# Substitutions in a minibinder against PaxB

The target was the peptidase C39 domain of the exotoxin translocation ATP-binding protein PaxB from Pasteurella aerogenes.

Target sequence: MEPLMSFKQKNDYGLHALVILAQYHNIAVSPEEIKHKFDPEGKGIDLVAWLLAAKSFELKAKKVKKSIDRLPFIHLPALIWRDDGQHFILTKIDTQTNRYLIFDLEERNPKVLSAVEFQQVFQGNVILL

Starting binder sequence: QSFLELYKEELAEADAGVGDDALKTTAVTTTITATIKAQDKYVEEKGTPKHKRLWKRAKKTEGPTPLYEKALELMFAMIFEAEQ

Modelled complex:
């Protein structure tokens, strides 16, 4: 069995997104405090806990359902929530070329997706900030 | 080199500087650092004079978080301009 420290942060993309998005809004947060308070069992932060954590440090966030054609009208960056935990941040949309700049939370890098690629990963759940 | 290749090199250097246990608590900082450094190289290698002027101005006037945002915005524009 691997040490607990090497397991606890590998797949909590919700927690990583929260820290990144808070920093976009000039809010420094402690991932350890958030995990302790909102995910004490270490299962990964779920949607309700995510929204409560954001509220606790005054980051206004709202979960909405959107079709792709409505995304050019939302405030970005936004968190794209996926049912399988593979969340990513939508950073920019270029409507002229129909391309999507995302931050891939697993690879920890920016990535450009085509419209077809984005459609394949977008499930409609958006956290507006 | 593509922006992503430059970014991955810079991220590896930034991560090496903070150690494994600290990586998760500083993940945003290393991402910001890597993005800014990668964009600096990307503009130098692939930027038009307009791109270089915009990037130089941003570096002189912005703190780290706004500079990171401008790096991503300019990188995105540069990629699409190169594909035309």
């Amino acid at each position: 069995m691997e040490p607990l420290m090497s397991f606890k942060q590998k797949n909590d993309y919700g927690l990583h997104a929260l820290v990144i998005l808070a920093q976009y809004h000039n809010i420094a947060v402690s991932p350890e405090e958030i995990k302790h308070k909102f995910d004490p069992e270490g299962k990964g932060i779920d949607l309700v806990a995510w929204l409560l954590a954001a509220k606790s440090f005054e980051l206004k966030a709202k979960k909405v359902k959107k079709s792709i054609d409505r995304l050019p009208f939302i405030h970005l960056p936004a968190l794209i929530w996926r049912d399988d935990g593979q969340h990513f941040i939508l950073t920019k949309i270029d409507t002229q070329t129909n391309r999507y700049l995302i931050f891939d939370l697993e690879e920890r890098n920016p990535k450009v997706l085509s419209a077809v690629e984005f459609q394949q990963v977008f499930q409609g759940n958006v956290i507006l900030l | 080199q593509s922006f992503l290749e430059l970014y991955k090199e810079e991220l590896a250097e930034a991560d090496a500087g903070v150690g494994d246990d600290a990586l998760k608590t500083t993940a945003v900082t290393t991402t910001i650092t890597a993005t800014i450094k990668a964009q600096d190289k990307y503009v130098e290698e692939k930027g038009t004079p307009k791109h270089k002027r915009l990037w130089k101005r941003a570096k002189k006037t912005e703190g780290p978080t706004p500079l990171y945002e401008k790096a991503l915005e300019l990188m995105f524009a540069m990629i699409f301009e190169a594909e035309q």

All structures and binding effects were computed rather than measured.

## Trial 1: D21->G and E69->F

Binder loop residue D21 grazed target M5, while E69 in helix 4 rested against target Y24. The predicted consequence of D21->G with E69->F was weakened binding, so the starting design remained the parent.

F69 reached target Y24, P77 and T91, but binder V28, M75 and F76 each lost some packing. Glycine may have made the loop too flexible, although this trial could not separate the substitutions.

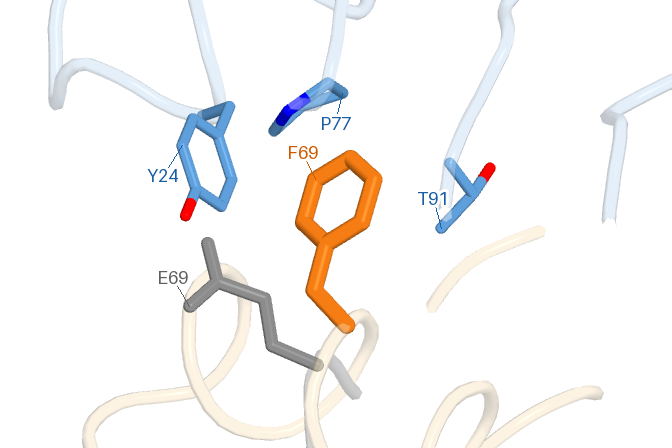
E69->F beside target Y24, P77 and T91, with the old side chain gray, the new one orange and target residues blue. Throughout, dashed lines are the polar contacts of just the one model drawn; the text follows the consensus of the predictions, so the two can differ.

## Trial 2: K24->T and V28->T

In binder helix 2, K24 brushed target M5, K10 and P31, and V28 sat against target V19, I20 and Q23. The computed binding call for K24->T with V28->T was a large loss, and the parent was kept.

The variant could not be placed reliably on the target. One plausible cause was that T28 put a hydroxyl where a methyl group had met hydrophobic side chains.

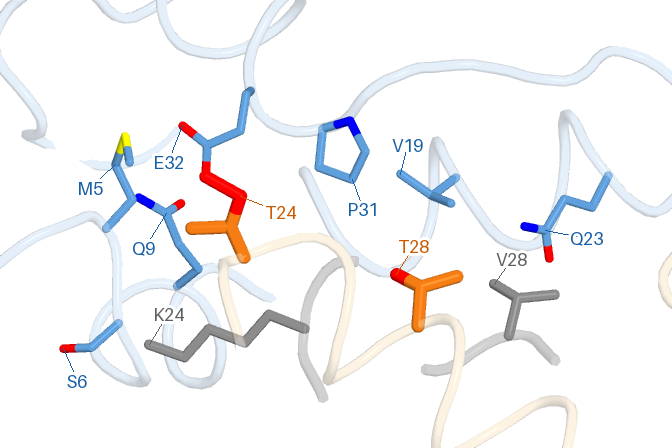
K24->T and V28->T with target residues including M5, V19, Q23 and P31.

## Trial 3: A27->I and E69->F

A27 in binder helix 2 scarcely reached target R108, and binder E69 lay against target Y24. Our model estimated that A27->I with E69->F greatly boosted binding, and this variant became the parent.

I27 packed against target R108 and hydrogen-bonded to it through its own backbone. F69 again covered target Y24, P77 and T91, a surface suited to an aromatic ring. Since trial 1 also contained F69, the difference lay in adding I27, retaining D21, or both.

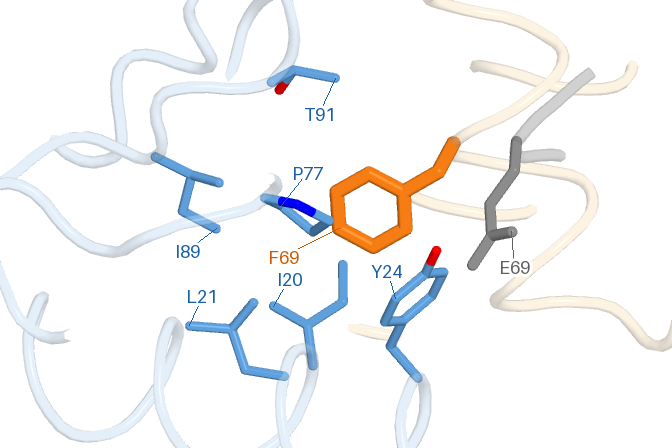
E69->F among target I20, L21, Y24, P77, I89 and T91.

## Trial 4: Y68->M, I79->E and F80->L

In binder helix 4, Y68 contacted target I20 and F103, I79 skimmed target V112, and F80 met target D94, R99 and V112. Binding after Y68->M, I79->E and F80->L was predicted to improve, and all three were carried forward.

M68 retained target F103, L80 retained target D94 and R99, and E79 stayed peripheral. Binder I27 gained target H16, and binder F69 gained target I89. Smaller side chains may have let the helices settle better, but no single substitution could be credited.

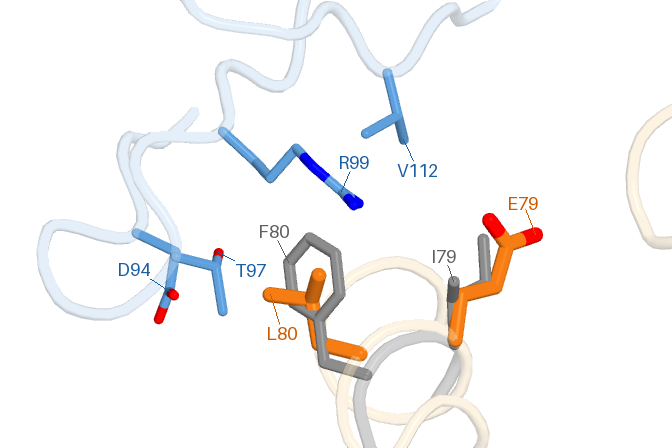
F80->L and I79->E near target D94, T97, R99 and V112.

## Trial 5: Y7->Q, T25->H and M75->W

Y7 in binder helix 1 lay along target R108, N109 and P110, hydrogen-bonding to the R108 backbone. Binder T25 grazed target E32, and binder M75 touched target P110. With Y7->Q, T25->H and M75->W, modelled binding held steady, and the parent stayed.

Q7 preserved the hydrogen bond, H25 bonded to target E32, and W75 spread across target L101 and P110 through V112. These gains may have been offset by reduced packing at position 7 and the loss of binder I27's backbone bond.

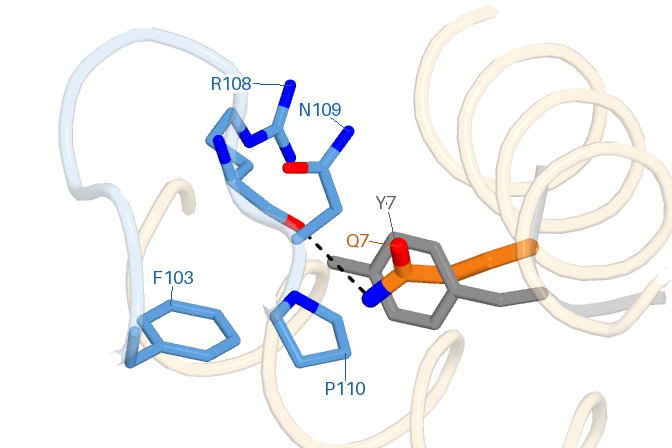
Y7->Q beside target F103, R108, N109 and P110.

## Trial 6: I27->D and T30->Q

Binder I27 and T30, both in helix 2, hydrogen-bonded to target R108, and I27 also leaned on target H16. According to the prediction, I27->D with T30->Q made the binder no better or worse at holding the target. Neither was kept.

D27 added a salt bridge to target R108 and a hydrogen bond to target H16, while binder positions 30 and 31 lost their bonds to R108. The new charge pair probably compensated for them.

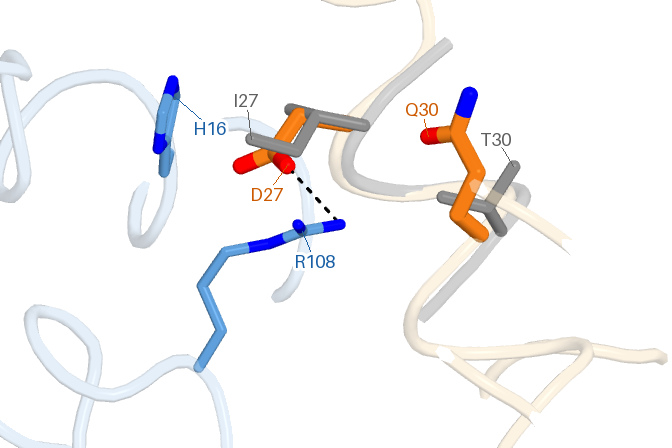
I27->D and T30->Q with target H16 and R108.

## Trial 7: V28->I and V43->L

In binder helix 2, V28 contacted target V19 and I20, whereas V43 had no lasting contact with the target. The expected consequence of V28->I with V43->L was preserved binding, leaving the parent in place.

I28 met the same hydrophobic pair, and L43 remained uninvolved. Position 28 apparently tolerated a slightly larger nonpolar side chain.

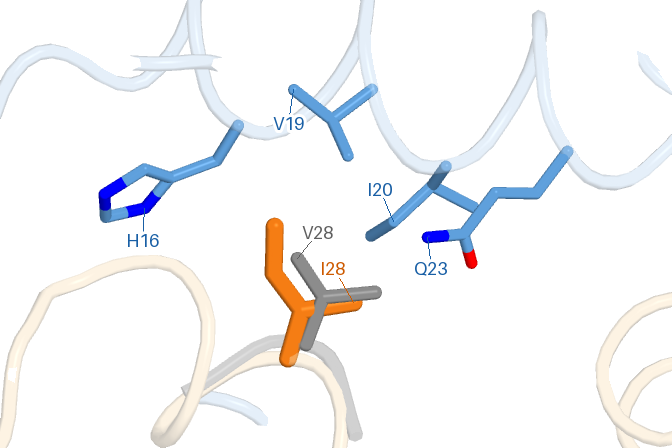
V28->I near target H16, V19, I20 and Q23.

## Trial 8: Y7->T, T31->Q and F69->Q

Binder Y7 lined target R108 through P110, binder T31 touched target F103 and bonded to R108, and binder F69 covered target I20, Y24, P77, I89 and T91. For Y7->T, T31->Q and F69->Q together, the computed call was a large loss of binding, and the variant was dropped.

No dependable bound arrangement emerged. Removing aromatic rings from separate patches probably cost too much packing, though the longer Q31 could also have contributed.

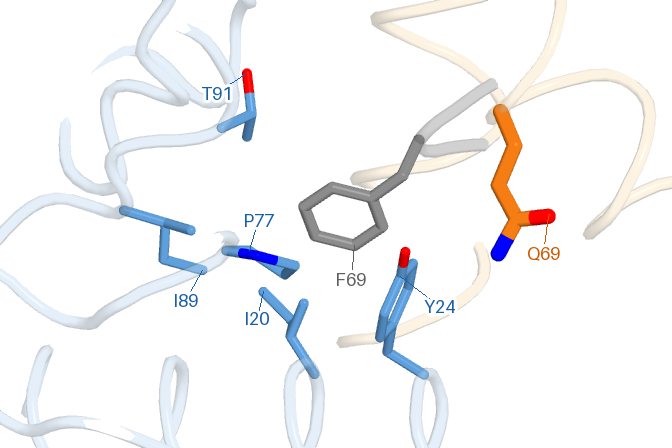
F69->Q with target I20, Y24, P77, I89 and T91.

## Trial 9: A77->D

A77 in binder helix 4 made no persistent contact with the target. Our model estimated that A77->D left binding essentially unchanged, and it was not adopted.

D77 formed a salt bridge with target K92. Charge pairs at an interface's edge often barely repay the cost of displacing water, which may have applied here.

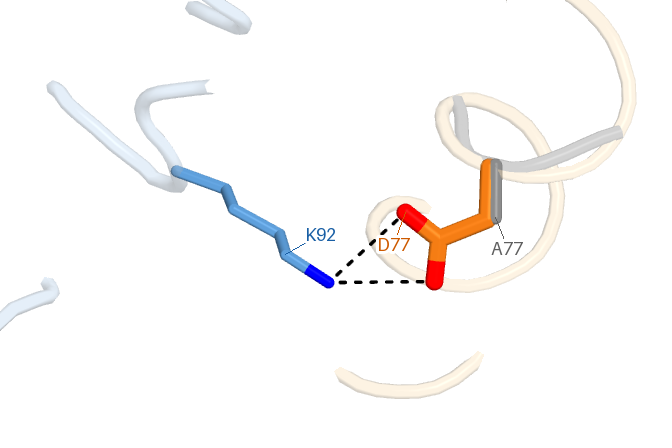
A77->D beside target K92.

## Trial 10: I32->N and F69->W

I32 in binder helix 2 lightly touched target Q23, while binder F69 occupied the patch around target Y24 and I89. Predicted binding after I32->N and F69->W was reduced, so the parent was retained.

N32 hydrogen-bonded to target Q23, but binder T65 lost its own bond to that residue, and binder T31 lost its bond to target R108. W69 no longer reached target I89. The larger ring may have fitted poorly, or N32 may have competed with T65.

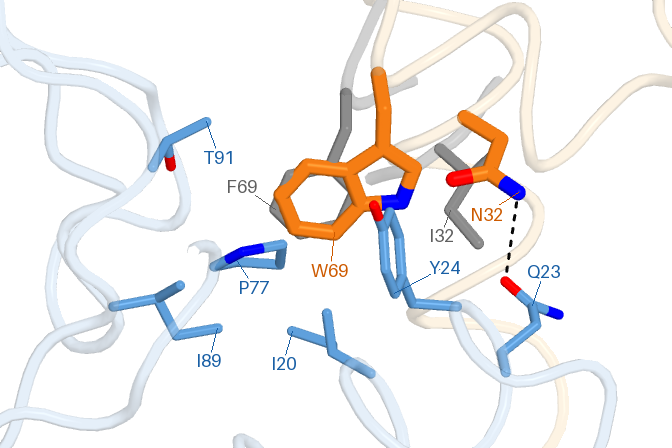
F69->W and I32->N among target I20, Q23, Y24, P77, I89 and T91.

## Trial 11: I27->T and L80->E

Binder I27 rested on target H16 and R108, and binder L80 on target D94 and R99. With I27->T and L80->E, modelled binding weakened slightly, and the pair was set aside.

T27 kept the isoleucine's contacts. E80 gained a salt bridge to target R99 and a hydrogen bond to target T97, but sat close to the negatively charged target D94. That repulsion may have outweighed the new bonds.

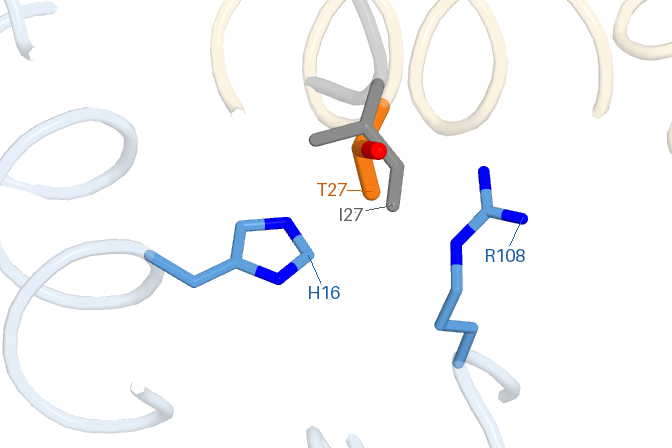
I27->T with target H16 and R108.

## Trial 12: T65->S

T65 in binder helix 4 touched target I20, Q23 and Y24 and hydrogen-bonded to Q23. According to the prediction, T65->S left the binder about equally able to hold the target, so the parent stood.

S65 still contacted target Q23 and Y24 and now bonded to the backbone of target I20 and Y24. Either small hydroxyl-bearing side chain seemed to suit this spot.

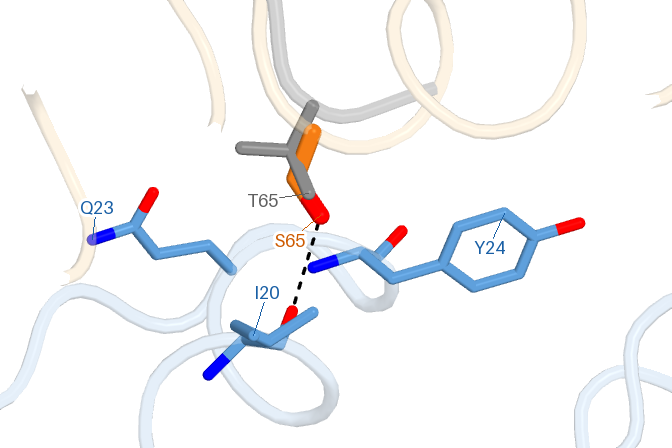
T65->S beside target I20, Q23 and Y24.

## Trial 13: I27->T

Binder I27, which contacted target H16 and R108, was now changed alone. The predicted consequence of I27->T was preserved binding, and the parent kept its isoleucine.

T27, also branched at the beta carbon, maintained both the packing and the backbone hydrogen bond. This pointed to L80->E as the likelier cause of the slight loss in trial 11.

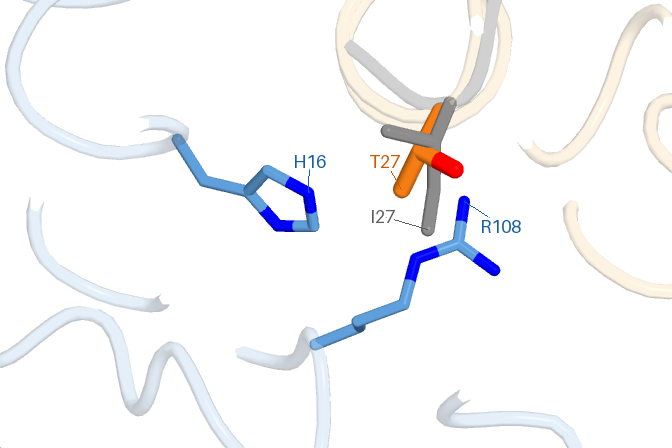
I27->T near target H16 and R108.

## Trial 14: L11->Y and M75->L

L11 in binder helix 1 lay against target R108, and M75 in helix 4 against target P110. The computed binding call for L11->Y with M75->L was a loss, and neither was retained.

L75 kept the P110 contact. Y11 touched target R108 and N109 and bonded to the R108 backbone, while binder Y7 lost those same interactions. The new tyrosine appeared to displace its neighbour instead of adding to it.

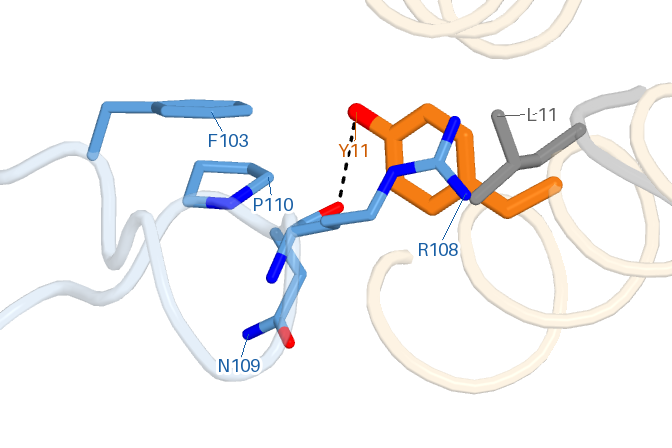
L11->Y beside target F103, R108, N109 and P110.

## Trial 15: L11->M and E73->W

Binder L11 touched target R108, and E73 in helix 4 touched target K92. Our model estimated that L11->M with E73->W diminished binding, so the parent was unchanged.

Both contacts survived, and W73 added a hydrogen bond to the backbone of target T91. However, binder I27 lost its hold on target H16 and R108, while binder loop residues 20 to 22 bonded to target K8. This suggested an unfavorable shift near the start of helix 2.

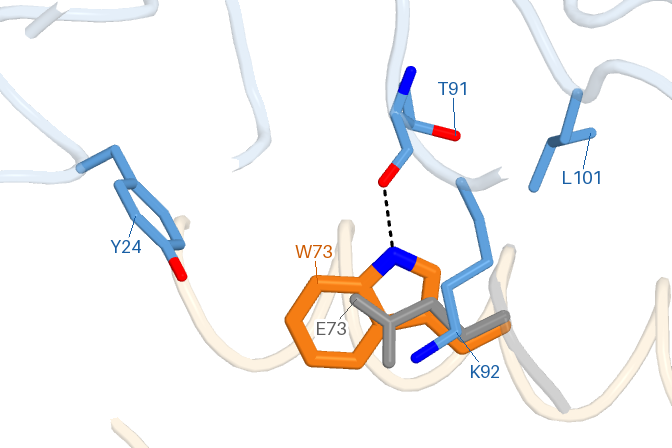
E73->W with target Y24, T91, K92 and L101.

## Trial 16: E79->W

E79 in binder helix 4 only skimmed target V112. Binding after E79->W was predicted to be about the same, and the substitution was not kept.

W79 settled against target V112, but binder E83 lost its salt bridge to target R99. The two effects may have cancelled.

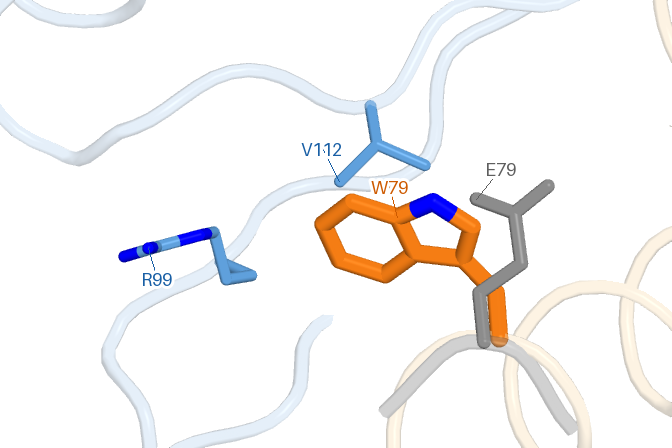
E79->W near target R99 and V112.

## Trial 17: K24->T

In this parent, K24 in binder helix 2 had no consistent partner on the target. With K24->T, modelled binding improved slightly, and the substitution was kept.

T24 nestled against target L15, H16 and P31, where a compact side chain probably settled more easily than a flexible lysine. This made V28->T the likelier cause of the loss in trial 2, although the parents differed.

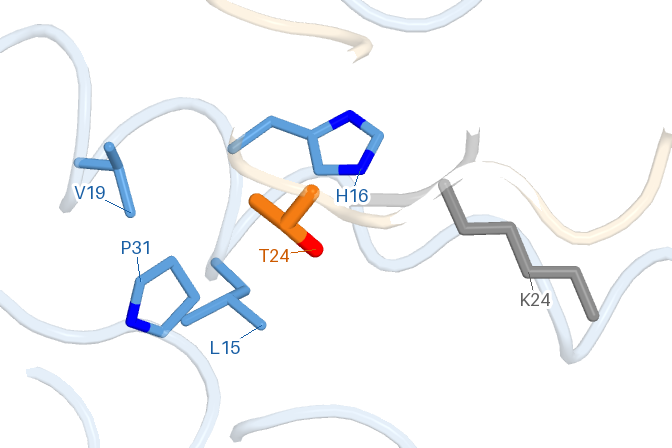
K24->T with target L15, H16, V19 and P31, the old binder overlaid on the new pose.

## The best design and what the predictions favor

The best design came from trial 17 and carried K24->T, A27->I, Y68->M, E69->F, I79->E and F80->L. It was predicted to bind far better than the start, with a confidently modelled interface.

Final binder sequence: QSFLELYKEELAEADAGVGDDALTTTIVTTTITATIKAQDKYVEEKGTPKHKRLWKRAKKTEGPTPLMFKALELMFAMELEAEQ

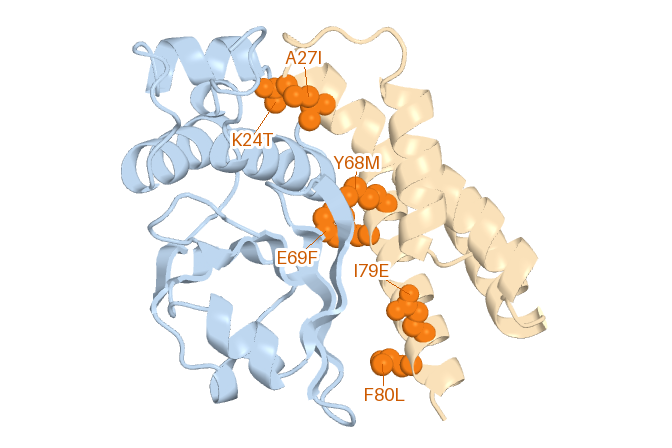
The whole final complex, with the target pale blue, the binder pale orange and side chains that differ from the start as orange spheres.

The predictions favor a binder that surrounds target R108, using packing from binder Y7, L11 and I27, a salt bridge from D15, and hydrogen bonds from T30 and T31. Binder position 27 accepts isoleucine or threonine, both of which reach target H16 and R108.

They also favor covering the target's nonpolar patches: phenylalanine at binder position 69 for target Y24, P77 and I89, valine or isoleucine at 28 for target V19 and I20, and threonine at 24 for target L15 and P31. Along binder helix 4, threonine or serine suits position 65, M68 meets target F103, F76 covers target L101 and V112, and an uncharged L80 lies over target D94 and R99.

The changes to avoid, inferred mostly from combined substitutions, are a polar residue at binder position 28, removing the rings at 7 and 69 together, and an acid at 80 beside target D94. Larger aromatics at 11, 69 or 73 also accompanied predicted losses. New contacts were often paid for with existing ones, so each substitution is best judged across the whole interface.